Q: What chemical problem does this site pose for a binder?

A: It mixes oily and charged surface. On the target, a TerB family tellurite resistance protein from Bacteroidaceae, methionines and isoleucines lie among glutamates, arginines and loops with exposed backbone. A binder must cover the nonpolar patches without stranding polar groups.

Q: Here is the target: MIFTGQELSAILKMAMAIAASDGHISSEETALMAIELMRFGVDEEKTKIISSKAANLDFAEACVTISKMTNEEKKYVTAYLGTIICADGKIEDSEIKTWALVTTICDLPKMSLREAIELMGKL

And here is the starting 86-residue minibinder: MSFAELVKKAEKIRRDFLEALAKLIDFVFEIIDKFGSDDGDEDEQLKKASQDPDVQKEFRKVSKSFSKAMKKAIKFAIDILKKVFN

Backbone model:
């Protein structure tokens, strides 16, 4: 599975927006975001570019980019976002509801948290 | 360390972290299923389960594994981010 820089920026924007829903992005969430970029082969220079693009995208632009992805790419995005919201080992209703809202708005396939973490481990 | 070696390390840390997270989340849902019913909320169910000695033993094991994997992931991510933004 390969994402363009624009797609990675949209995914990162959405992850940051969901993770910051209660005011701050945790070290656990940040760690998962950084590790995912690294495992996709995003080096230091590209990470700066992708992070800057994510900061400058608005939520609607990120949703449009994500909604145009293939079904397999969309499954990864749903699983990634679900894993982000429970990265600290906690399950909070507000984050689950935000995840469900985002999956609807971005035309993403729905899945359970257990399915999301399981799928992330396979991808 | 080469870039290829960093990617390989990221893959291992990621796998270890996701495996530990999956076990922790599976444990939480198993406890809700085992001690809960549809007649209680999740906080009350978790409070009841937290007093069971077998649950306490398994929770300690799973939590220790998760904490270890998480510390490695956070340290690795900090090292990456210092290079990116320095």

How are variants judged?

A: Structures and outcomes alike are computed, with a predicted interface score standing in for laboratory measurement. Each variant is built on the running best and compared with it.

Q: What do the binder mutations L18I and A77G do?

A: The variant ranks lower. Originally L18, in helix 1, rests on target M120, and A77, in helix 3, on target A31; now the binder cannot be placed reliably. Both replacements favor helices less, which may contribute.

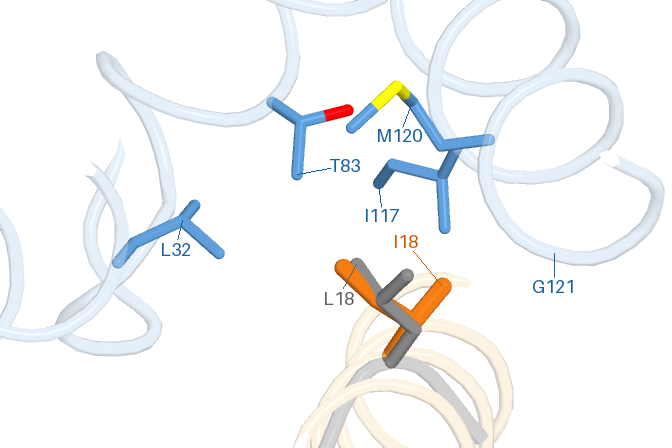
L18I near target L32, M120 and G121, with the old side chain gray, the new one orange and target residues blue. The close-ups each come from a single predicted structure, whose polar contacts are dashed; some don't hold up in repeat predictions, and the text doesn't count them.

Q: And A10E with I25A?

A: That pair is inferior by the score, and its docking is uncertain. Binder A10 normally meets target M38, while I25 spans target I91 and I117. Either adding charge or removing bulk could spoil these nonpolar contacts.

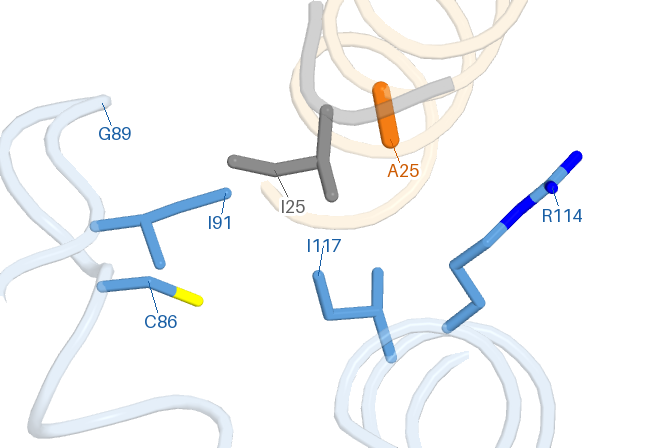
I25A, overlaid on the earlier pose, near target I91 and I117.

Q: How about I25M with I74L?

A: It also ranks lower. The original isoleucines touch target I91 and I117 from position 25 and target S27 from position 74. Both positions stay hydrophobic, so shape may matter, but there is no dependable structure to inspect.

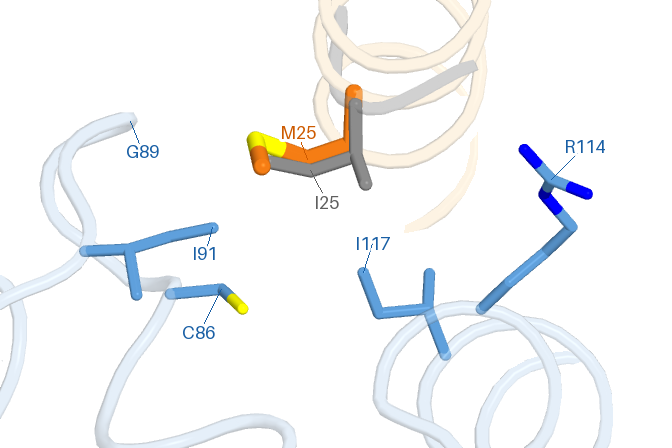
I25M beside target G89, I91 and I117.

Q: What happens with L6M and A10P?

A: The starting design remains superior by the score. Its L6 grazes target M38 and its A10 sits against that residue, whereas the variant finds no convincing placement. Proline lacks a backbone amide hydrogen and may disrupt helix 1.

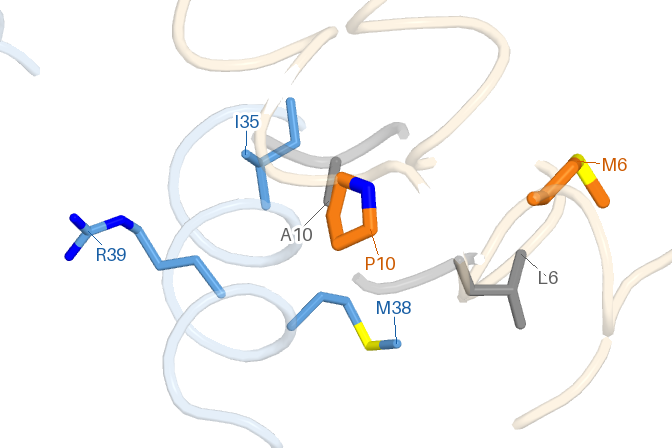
A10P and L6M near target I35, M38 and R39.

Q: And L81Y alone?

A: It ranks lower. Binder L81 lies against target A34, and with tyrosine the complex is uncertain. The larger, more polar ring may suit that spot less well.

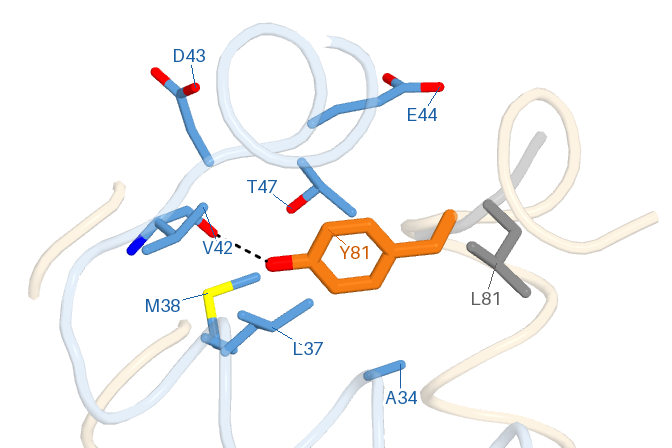
L81Y near target A34, L37 and M38.

Q: What about K8E with E11I?

A: This variant ranks far higher and becomes the running best. The contacts explain little: binder position 8 has no consistent partner before or after, and position 11 only brushes target R39 either way. An effect on helix 1 itself is possible, but neither mutation can be credited alone.

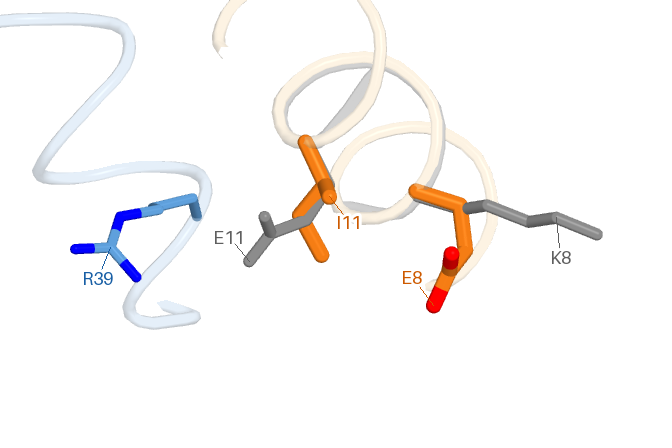
E11I and K8E with target R39.

Q: How do R14Q and L81Q fare?

A: They are far inferior by the score, leaving no reliable pose. Binder R14 forms a salt bridge with target E36, hydrogen-bonds to the M120 backbone and lies along I35 and R39. Neutral glutamine cannot keep that salt bridge, and at position 81 it brings a polar amide toward target A34. Either change could be responsible.

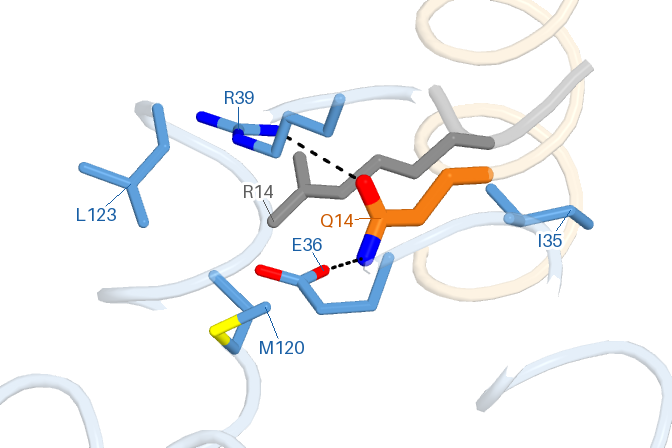
R14Q among target I35, E36, R39 and M120.

Q: And I80S with V84H?

A: The pair ranks far lower. In helix 3, I80 covers target M38 and V84 nestles among target E44, T47 and K48. The variant cannot be docked with confidence, perhaps because serine offers too little nonpolar surface or histidine fits poorly.

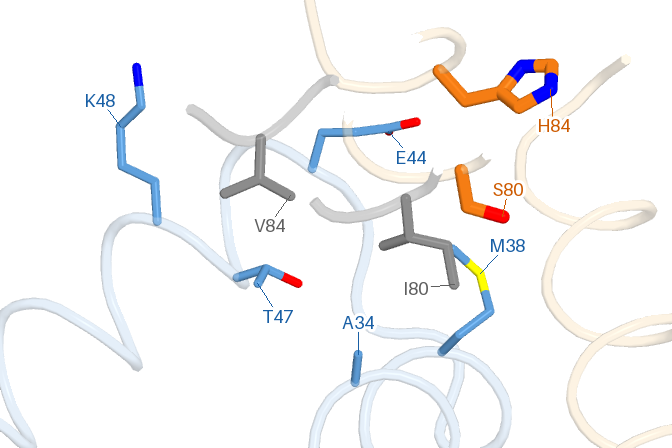
V84H and I80S, overlaid on the earlier pose, near target M38, E44, T47 and K48.

Q: What comes of F3H with I74L?

A: It is superior by the score, and both mutations carry forward. Binder F3 lies across target M38, G41, V42 and D43; histidine keeps G41 and D43 and adds a hydrogen bond to the G41 backbone. L74 retains target S27 but gives up E28. A polar ring plausibly suits the exposed loop, although its effect is not isolated.

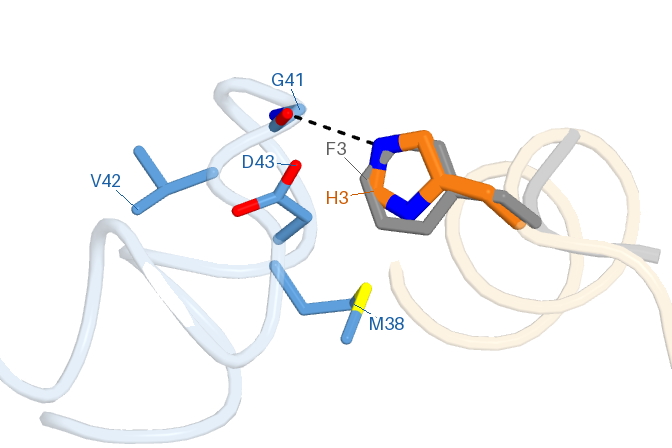
F3H beside target M38, G41, V42 and D43.

Q: And V28K?

A: Lysine ranks higher and joins the running best. Where valine in helix 1 only skims target I91, K28 lies against it and hydrogen-bonds to the target's G89 backbone. Its long hydrocarbon stem and amine tip appear to serve both needs. Binder L18 and I25 also gain contacts with target G121 and G89, respectively.

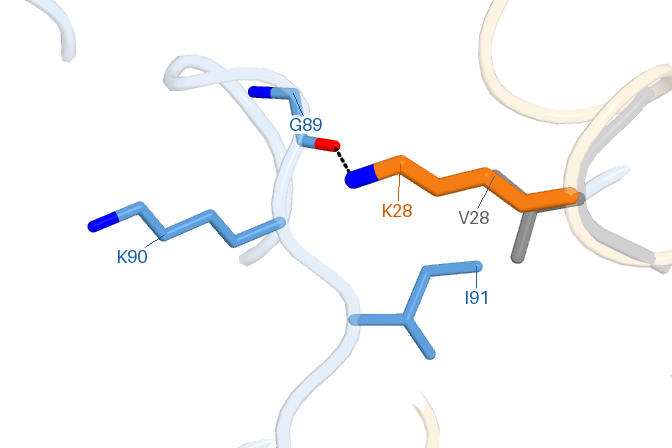
V28K beside target G89, K90 and I91.

Q: What does L81Y do in this background?

A: Again it ranks lower. Tyrosine keeps target A34, reaches T30 and hydrogen-bonds to its backbone, while binder F76 and I80 gain packing. These contacts do not explain the loss, but they show that a busier interface need not rank higher.

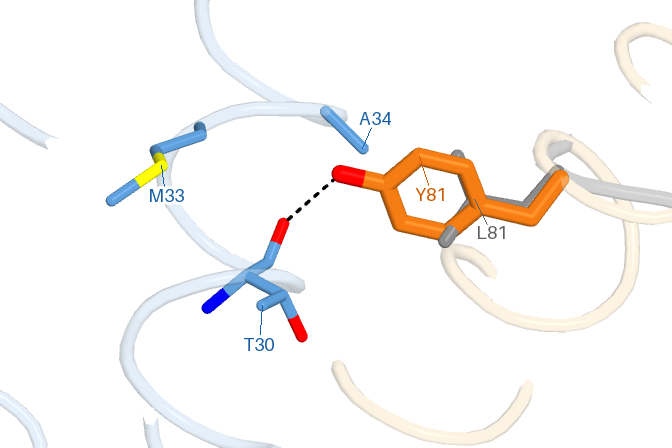
L81Y near target T30, M33 and A34.

Q: What about I25M with K82P?

A: The result is inferior by the score. M25 keeps isoleucine's target partners, G89, I91 and I117. P82 touches target T47 where lysine has no regular partner, and other helix 3 contacts appear, but binder V84 loses target E44. Proline may distort the helix end, though methionine could also be costly.

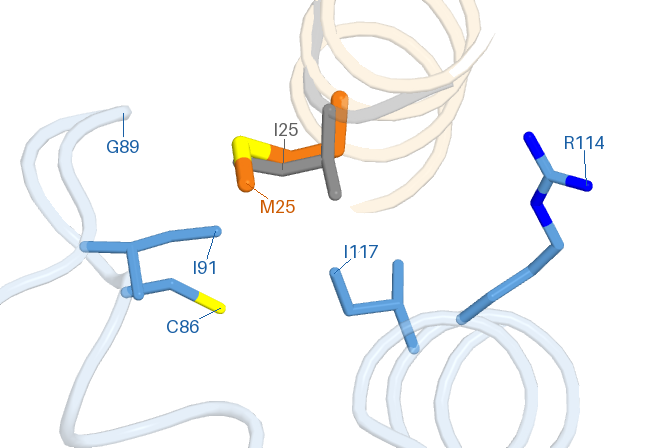
I25M against target G89, I91 and I117.

Q: And M70N with I80Y?

A: The ranking is about level, so the running best stays. N70 keeps methionine's contact with target E28 and adds a hydrogen bond. Y80 still covers target M38 and hydrogen-bonds to T47 and the E44 backbone. Binder K83 gains a salt bridge to E44, while F17 loses target L32. The new bonds may merely repay the cost of displacing water.

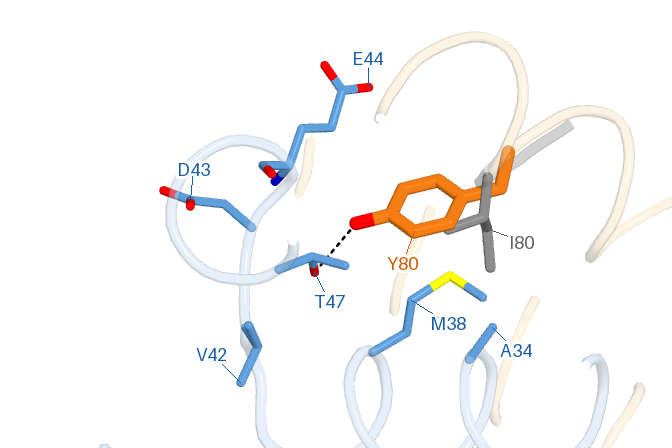
I80Y near target M38, E44 and T47.

Q: How does A10Y with I80N compare?

A: It ranks far lower, with no trustworthy placement. Binder A10 and I80 both press on target M38. Tyrosine may crowd it from one side, while asparagine may remove hydrophobic cover from the other.

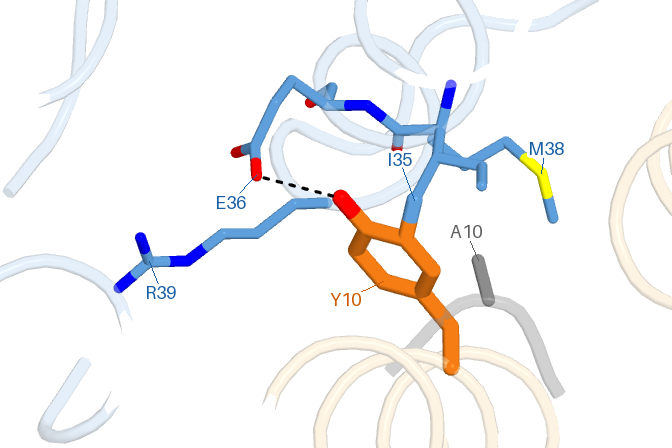
A10Y near target I35, M38 and R39.

Q: And H3P with A10G?

A: By the score, this is far inferior. Proline loses histidine's packing and its hydrogen bond to target G41, and glycine only grazes M38, where alanine sits snugly. Binder V7 and F76 pick up M38, but L6 loses it, and R14 and F17 lose packing against target M120 and L32. Helix 1 may be shifting.

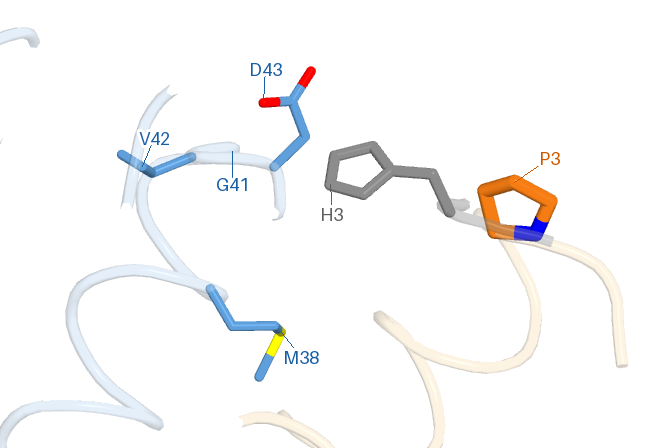
H3P beside target M38, G41 and D43.

Q: What does K28N do?

A: Asparagine ranks lower. It makes only glancing contact with target G89 and I91, losing lysine's backbone hydrogen bond and packing. Since valine also falls short, reach seems to matter here, and polarity alone appears insufficient.

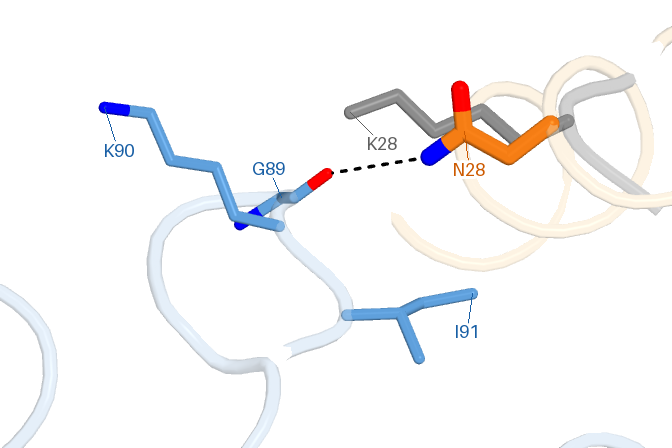
K28N beside target G89, K90 and I91.

Q: Which design is best overall?

A: The one carrying F3H, K8E, E11I, V28K and I74L, which ranks far higher than the start and has a confidently predicted interface.

Its sequence is: MSHAELVEKAIKIRRDFLEALAKLIDFKFEIIDKFGSDDGDEDEQLKKASQDPDVQKEFRKVSKSFSKAMKKALKFAIDILKKVFN

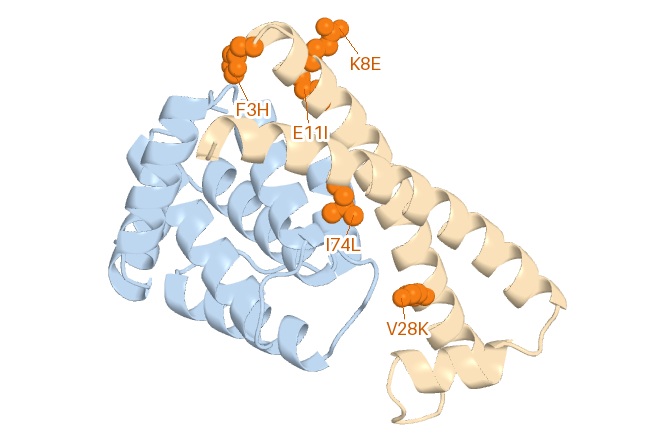
The final complex, with the target pale blue, the binder pale orange and side chains that differ from the start as orange spheres.

Q: So what does this target want from a binder?

A: The predictions favor nonpolar packing from helices 1 and 3, edged by side chains that reach loop backbone. Small A10 and hydrophobic L6 and I80 surround target M38, I25 covers target I91 and I117, and L81 meets target A34. Binder R14 and D26 pair with target E36 and R114. At the loops, H3 bonds to target G41 and the long K28 to target G89. E8 with I11 is strongly favored, for unclear reasons.

Single mutations support only lysine at 28 and leucine at 81; the other preferences rest on paired changes or modelled contacts. With that caution, the predictions argue against replacing A10, I25 or R14, putting small polar residues at 80, shortening 28, using tyrosine at 81, or introducing proline or glycine into the contacting helices.